User: My target is a c-type cytochrome from Neisseria: MPLTAEEEAKVKAGPSKASNKEDQIKLGKAVYNANCMACHGAEGKGVEGAFPPLANSDYLKADPKRGIHAILKGLSGKITVNGKEYNSVMPAVALNDEDTANVLTYILNSFNNGGGQIHAADVAKERGK
My starting design is a 64-residue minibinder: SIARQMRILLRFLRAARDPEDRRPIARQFRRYARLLRRRAREAGDPAGLREYRELVRAVERAIQ

The predicted pose of the binder on its target:
Amino acid sequence: MPLTAEEEAKVKAGPSKASNKEDQIKLGKAVYNANCMACHGAEGKGVEGAFPPLANSDYLKADPKRGIHAILKGLSGKITVNGKEYNSVMPAVALNDEDTANVLTYILNSFNNGGGQIHAADVAKERGK
Amino acid sequence: SIARQMRILLRFLRAARDPEDRRPIARQFRRYARLLRRRAREAGDPAGLREYRELVRAVERAIQ
């Protein structure tokens, strides 16, 4: 019996094998530990005045694309997160589209941020801008 | 400031017990160090370059 259309799409997607949210969360945790945890902490709490929280973040909840932009291009200048000001720097992090999508999906689902899913295509679209 | 963020990371690195915990902290410290060096050079900021050198020496001592 030939593959279904859904099975065929997964095969053609190739390295995006983590297209479902649960797999992205697992892969994203590894990316987080290697690239984000040193600054933002295992629980995403950050450090007041230096590294904004990722947990329960009104900044990320308002627009998850902000997470994409921070990874791709870095972040500097003044922002307010949960009522506190941060005038800090975050250097860009050299991650591919899949790892970026996975780590942001992990953050959205693991730190009391209300859920969500970022796809590698979303990251690719923002990278092309 | 970048130097303040680097001092925080240096404090975390000194507190970490295992080399495996220290490696990711050192990696982030180096990202900030490259940025501080670049910005100080572009701005012609000798104080920023001295700060960069002091912080790099401090992390090298902490790793040894």
């Amino acid at each position: 019996m030939p593959l279904t259309a859904e099975e065929e799409a997964k095969v053609k997607a190739g390295p995006s094998k983590a297209s479902n949210k649960e797999d992205q969360i697992k892969l994203g945790k590894a990316v987080y530990n290697a690239n984000c945890m040193a600054c933002h902490g295992a629980e995403g709490k950050g450090v007041e005045g230096a590294f904004p929280p990722l947990a329960n973040s009104d900044y990320l909840k308002a627009d998850p694309k902000r997470g994409i932009h921070a990874i791709l291009k870095g972040l500097s200048g003044k922002i307010t997160v949960n009522g506190k000001e941060y005038n800090s720097v975050m250097p860009a992090v050299a991650l591919n589209d899949e790892d970026t999508a996975n780590v942001l999906t992990y953050i959205l689902n693991s730190f009391n941020n209300g859920g969500g899913q970022i796809h590698a295509a979303d990251v690719a679209k923002e990278r092309g801008k | 400031s970048i130097a303040r963020q680097m001092r925080i990371l240096l404090r975390f690195l000194r507190a970490a017990r295992d080399p495996e915990d220290r490696r990711p902290i050192a990696r982030q410290f180096r990202r900030y160090a490259r940025l501080l060096r670049r910005r100080a050079r572009e701005a012609g900021d000798p104080a920023g370059l001295r700060e960069y050198r002091e912080l790099v020496r401090a992390v090298e001592r902490a790793i040894q």
How does it sit?

Model: Two binder helices meet the target. On helix 1, I2 rests against target V89, Q5, I8 and L9 surround target F51, and F12 meets target V47. R4 hydrogen-bonds to the target backbone at G49, and Q5 at A50 and V89. On helix 2, R27, Q28 and R31 hydrogen-bond to target A34 or N35, while Y32 and L35 cover target V89. All structures and binding outcomes here are computed, not measured.

User: What does Q5→M/I8→F/F12→I do to the interaction?

Model: It is predicted to loosen it greatly. No reliable pose emerges. Methionine cannot replace Q5's side-chain hydrogen bonds, but the altered side chains facing target F51 and V47 may also contribute.

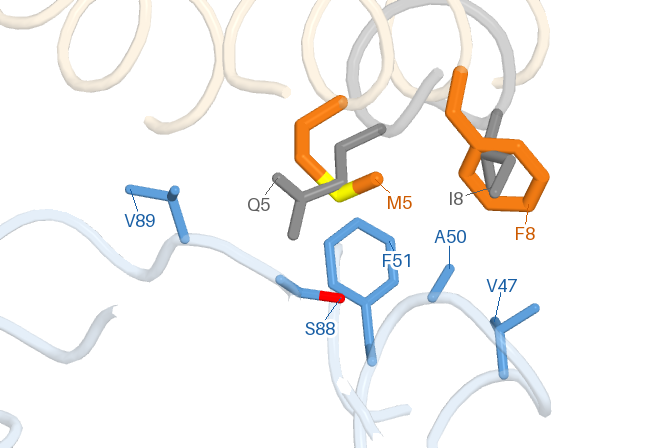
Q5→M and I8→F near target V47, F51 and V89, with old side chains gray, new ones orange and target residues blue. These views use one predicted model apiece and draw its polar contacts as dashes; the description keeps to bonds found in a majority of the models.

User: Is binding preserved, improved or reduced following R4→N/F12→Y/R39→T?

Model: Reduced, in the prediction. The bond to target G49 disappears, Y12 only grazes target A38 and V47, and position 39 loses its marginal contacts. No single edit can be blamed.

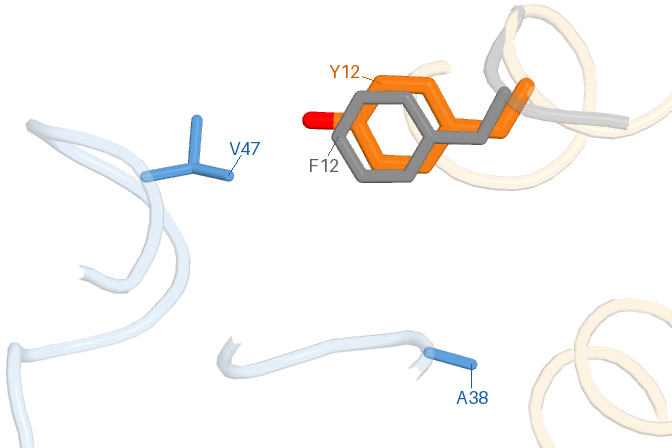
F12→Y beside target A38 and V47.

User: Is the I8→L variant predicted to bind more strongly?

Model: No, it appears comparable. Similarly sized leucine still meets target F51, although binder F12 loses its packing against target V47.

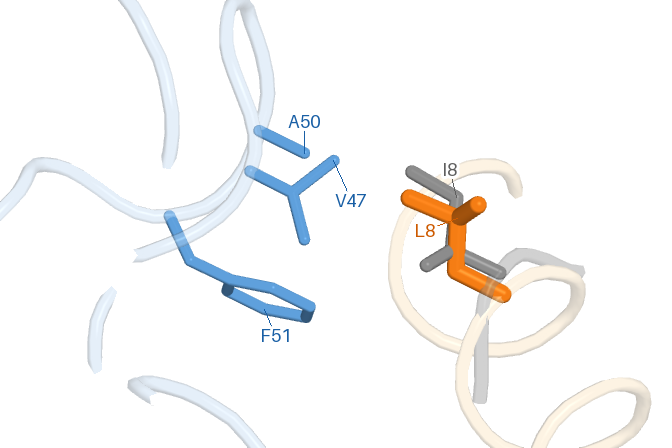
I8→L beside target V47, A50 and F51.

User: Does Q5→L/P24→I/R39→L weaken or strengthen binding?

Model: It sharply weakens predicted binding, leaving the placement uncertain. Binder P24 and R39 only skim the target, so losing Q5's polar group is a plausible, unisolated cause.

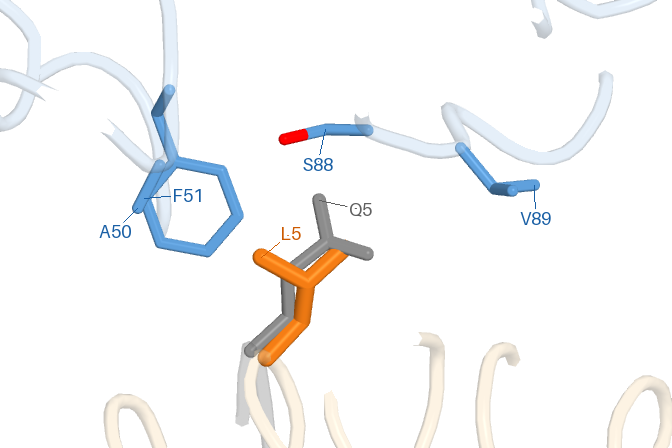
Q5→L beside target A50, F51 and V89.

User: Would I8→W/R27→V/Q28→Y strengthen the grip?

Model: No, the modelled grip is far weaker, with no dependable pose. The edits replace side chains bonded to the target backbone at A34 and N35, and tryptophan may crowd target F51.

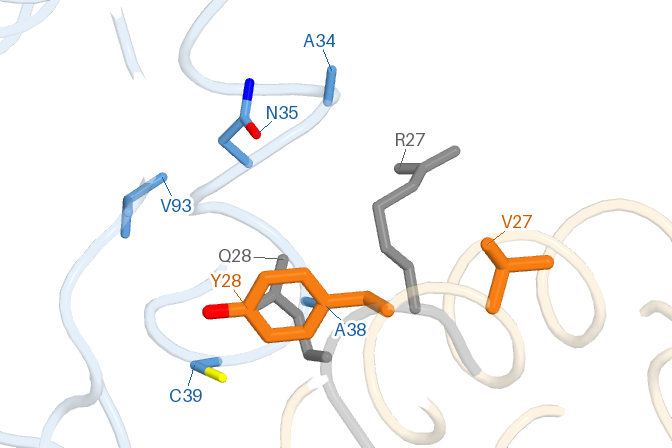
Q28→Y and R27→V, overlaid on the earlier pose, near target A34, N35 and A38.

User: What does P24→N/I25→F/Y32→W do?

Model: It greatly loosens the computed interaction, and no convincing arrangement remains. Binder Y32 fits against target F51, V89 and P91 and bonds to V89's backbone. Tryptophan is larger and lacks that hydroxyl, though the accompanying edits could matter too.

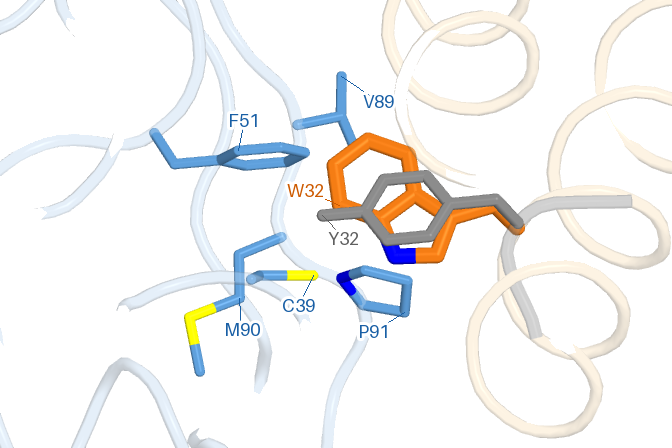
Y32→W among target F51, V89 and P91.

User: Is binding preserved, improved or reduced after F12→W/R27→E/Y32→M?

Model: Greatly reduced, by prediction. The edits alter packing against target V47 and remove the hydrogen-bond donors to target A34 and V89. The new contacts are too uncertain to interpret.

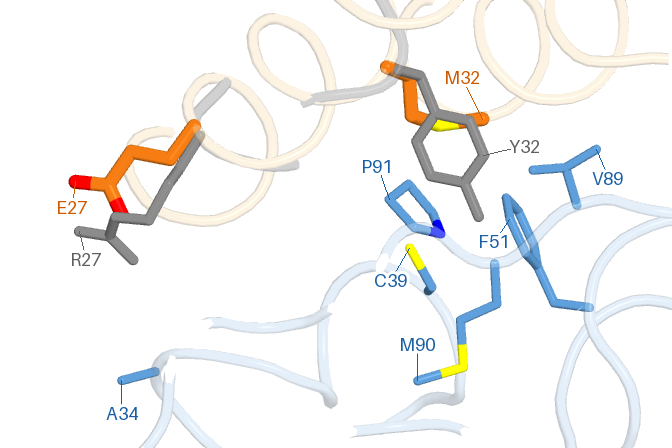
Y32→M and R27→E, overlaid on the earlier pose, near target A34, F51 and V89.

User: Is F12→Y/P24→L/L35→M predicted to bind more strongly?

Model: No, it appears far weaker. Packing against target V47 and V89 may suffer, but without a trustworthy pose the cause is unresolved.

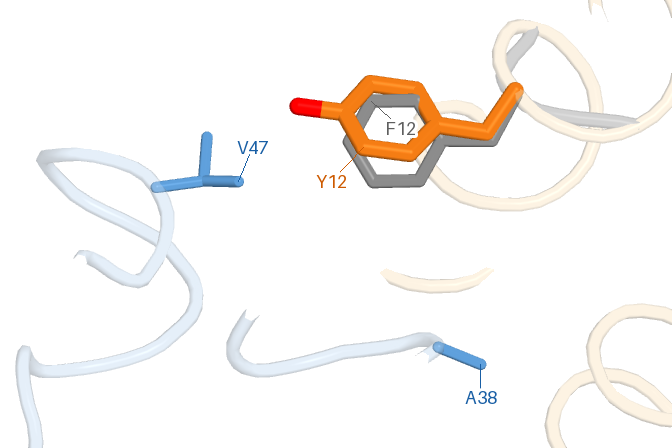
F12→Y, overlaid on the earlier pose, near target A38 and V47.

User: Does Q5→N weaken or strengthen binding?

Model: Neither; predicted binding is steady. The shorter amide keeps contact with target F51 but loses both backbone bonds. Losing those bonds alone therefore seems insufficient to explain the earlier setbacks involving binder Q5.

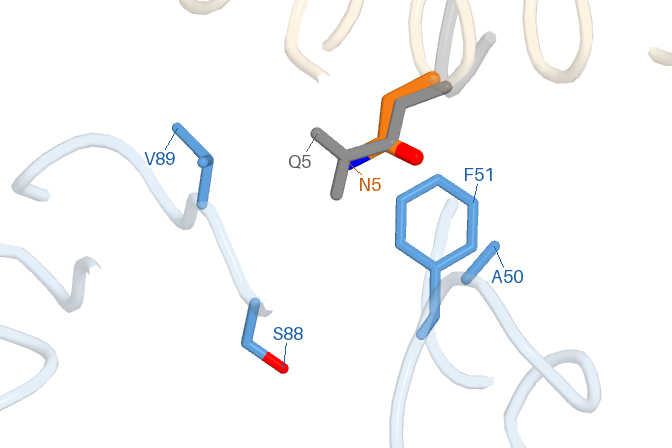
Q5→N beside target A50, F51 and V89.

User: Would F12→W alone strengthen the grip?

Model: No, it weakens the predicted grip, so the starting design remains the baseline. Tryptophan keeps target V47 and adds target F51. Those contacts don't explain the loss, though its bulk may fit poorly.

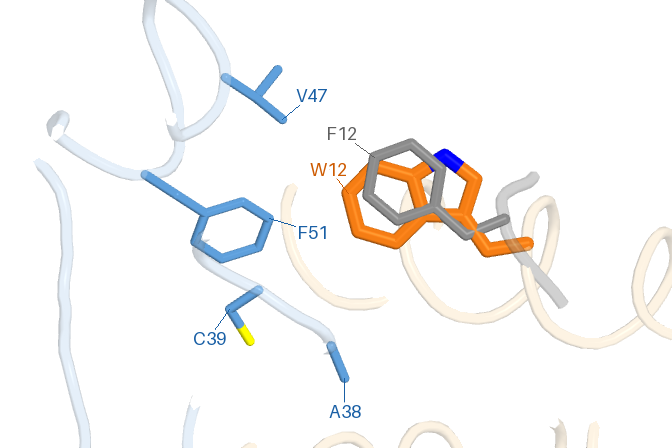
F12→W beside target V47 and F51.

User: What does Q28→R do to the interaction?

Model: It tightens the modelled interaction and becomes the baseline. Arginine retains packing against target A38 and C39, and binder I8 gains target V47, but positions 28 and 31 lose their bonds to target N35. Better packing may outweigh that loss.

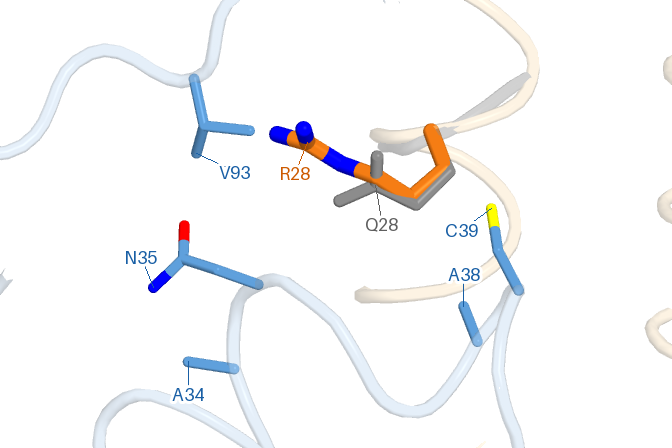
Q28→R beside target N35, A38 and C39.

User: Is binding preserved, improved or reduced following R28→N/Y32→H/P46→R?

Model: Preserved, in the prediction, and the baseline stays. Binder N28 and R31 bond to target N35, and binder L35 gains target P91. Conversely, H32 keeps only target P91, and I8 loses target V47. Position 46, on helix 3, makes no lasting contact either way.

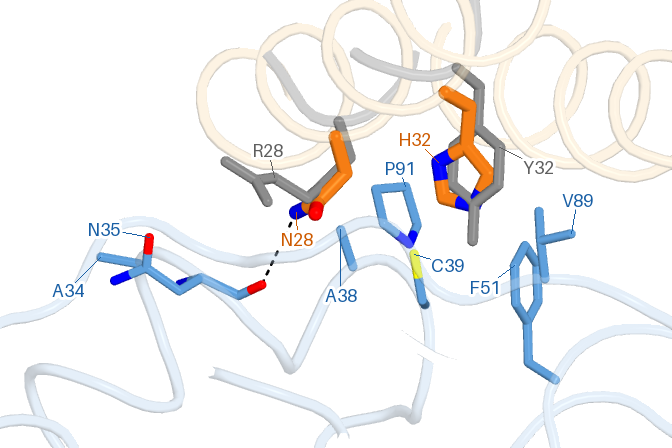
Y32→H and R28→N near target N35, F51 and P91.

User: Is Y32→H alone predicted to bind more strongly?

Model: No, it appears weaker. The smaller ring keeps target P91 but loses F51 and V89, including the backbone bond. This suggests that the other edits compensate in the preceding trial.

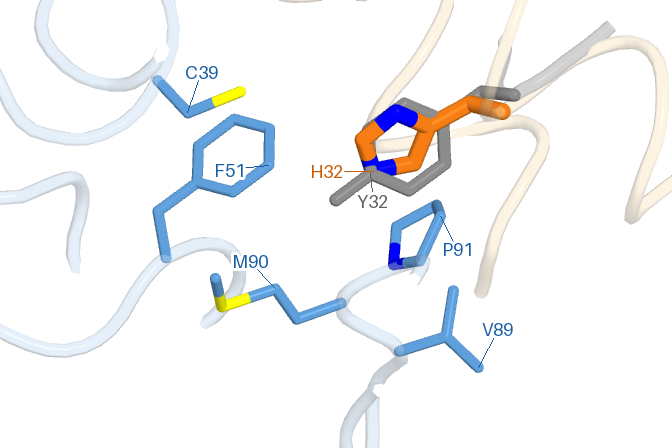
Y32→H among target F51, V89 and P91.

User: Does R27→L/R28→N/L35→V weaken or strengthen binding?

Model: It strengthens predicted binding, and all three edits enter the baseline. Binder N28 bonds to the backbone of target N35, and binder R31 to both its backbone and side chain. Binder V35 packs against target P91 instead of V89. L27 gives up the bond to target A34, where P24 now packs, and I8 loses target V47. The polar network plausibly helps, but no edit earns individual credit.

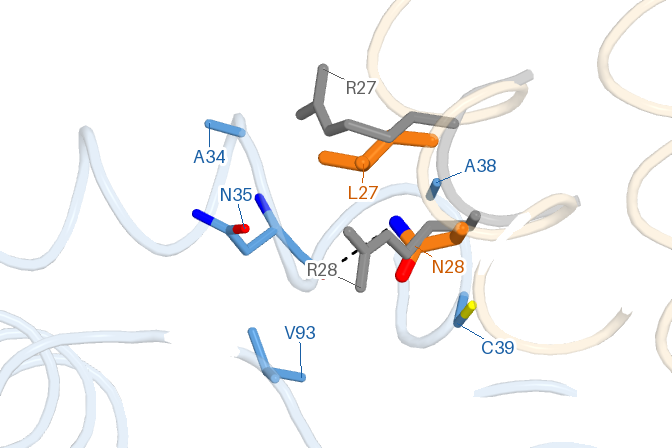
R28→N and R27→L near target A34, N35 and C39.

User: Would Q5→S/N28→Q/Y32→H strengthen the grip?

Model: No, the predicted grip is far weaker. Serine loses Q5's backbone bonds, and H32 loses packing against target F51 and V89. Q28 keeps N28's contacts, but binder R31 loses its backbone bond and P24 its packing. These losses may add up.

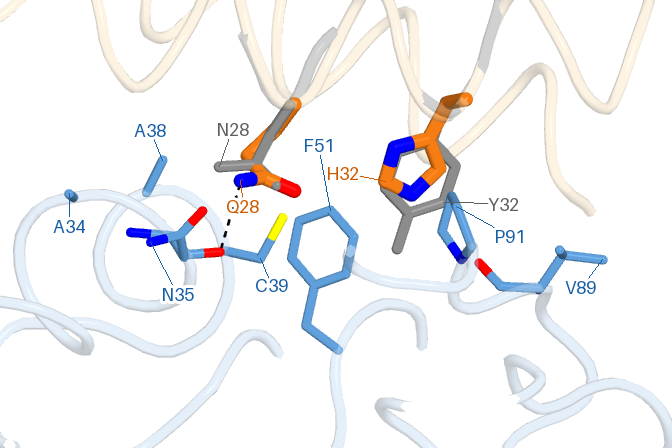
Y32→H and N28→Q near target N35, F51 and V89.

User: What does Y32→H alone do on this baseline?

Model: Nothing notable; the predicted interaction holds, and Y32 stays. Histidine again packs only against target P91, but here it keeps the backbone bond to target V89, which may explain the tolerance.

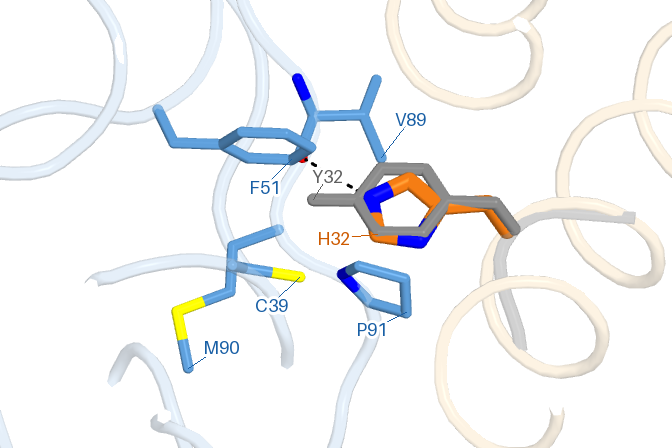
Y32→H beside target F51, V89 and P91.

User: Is binding preserved, improved or reduced following P24→G?

Model: Improved, by prediction, so G24 joins the baseline. Proline's packing against target A34 gives way to glancing contact with A34 and A38, which doesn't explain the gain. Removing the rigid ring may let helix 2 settle better.

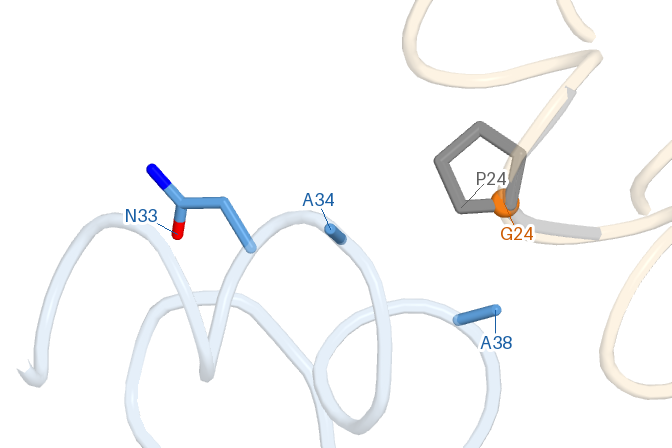
P24→G near target N33, A34 and A38.

User: Which design is best overall?

Model: The one carrying P24→G/R27→L/Q28→N/L35→V: SIARQMRILLRFLRAARDPEDRRGIALNFRRYARVLRRRAREAGDPAGLREYRELVRAVERAIQ
It is predicted to bind far better than the start, with a confidently modelled interface.

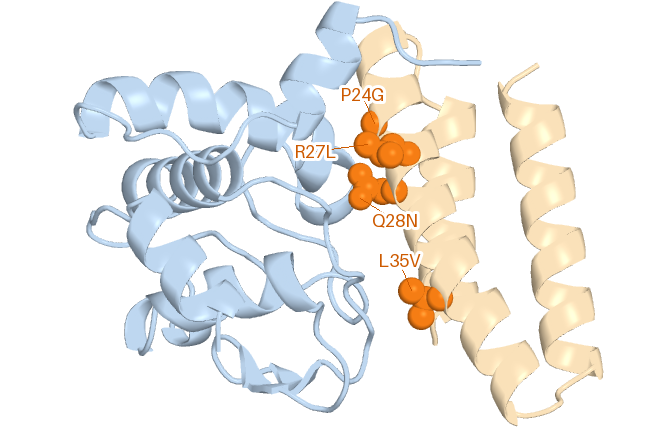
The final complex, with the target pale blue, the binder pale orange and side chains differing from the start as orange spheres.

User: What does this target want from a binder?

Model: The predictions favor hydrophobic cover for the target's loops, bordered by hydrogen bonds. On helix 1, that means I2 against target V89, medium aliphatic side chains at 8 and 9 against target F51, and phenylalanine at 12 against target V47. Binder R4 and Q5 supply backbone bonds, though asparagine is tolerated at 5.

On helix 2, they favor glycine at 24, I25 against target A38, and polar N28 and R31 bonding to target N35. Binder L27, N28 and V35 are supported as a set. Tyrosine at 32 spans target F51, V89 and P91 while donating a hydrogen bond, and histidine substitutes only in some backgrounds.

They disfavor tryptophan at 12, and every tested replacement of F12 accompanies weaker predicted binding. Aromatics at 8 or 28, hydrophobic residues at 5, and tryptophan or methionine at 32 also warrant caution, although that evidence comes only from combined edits.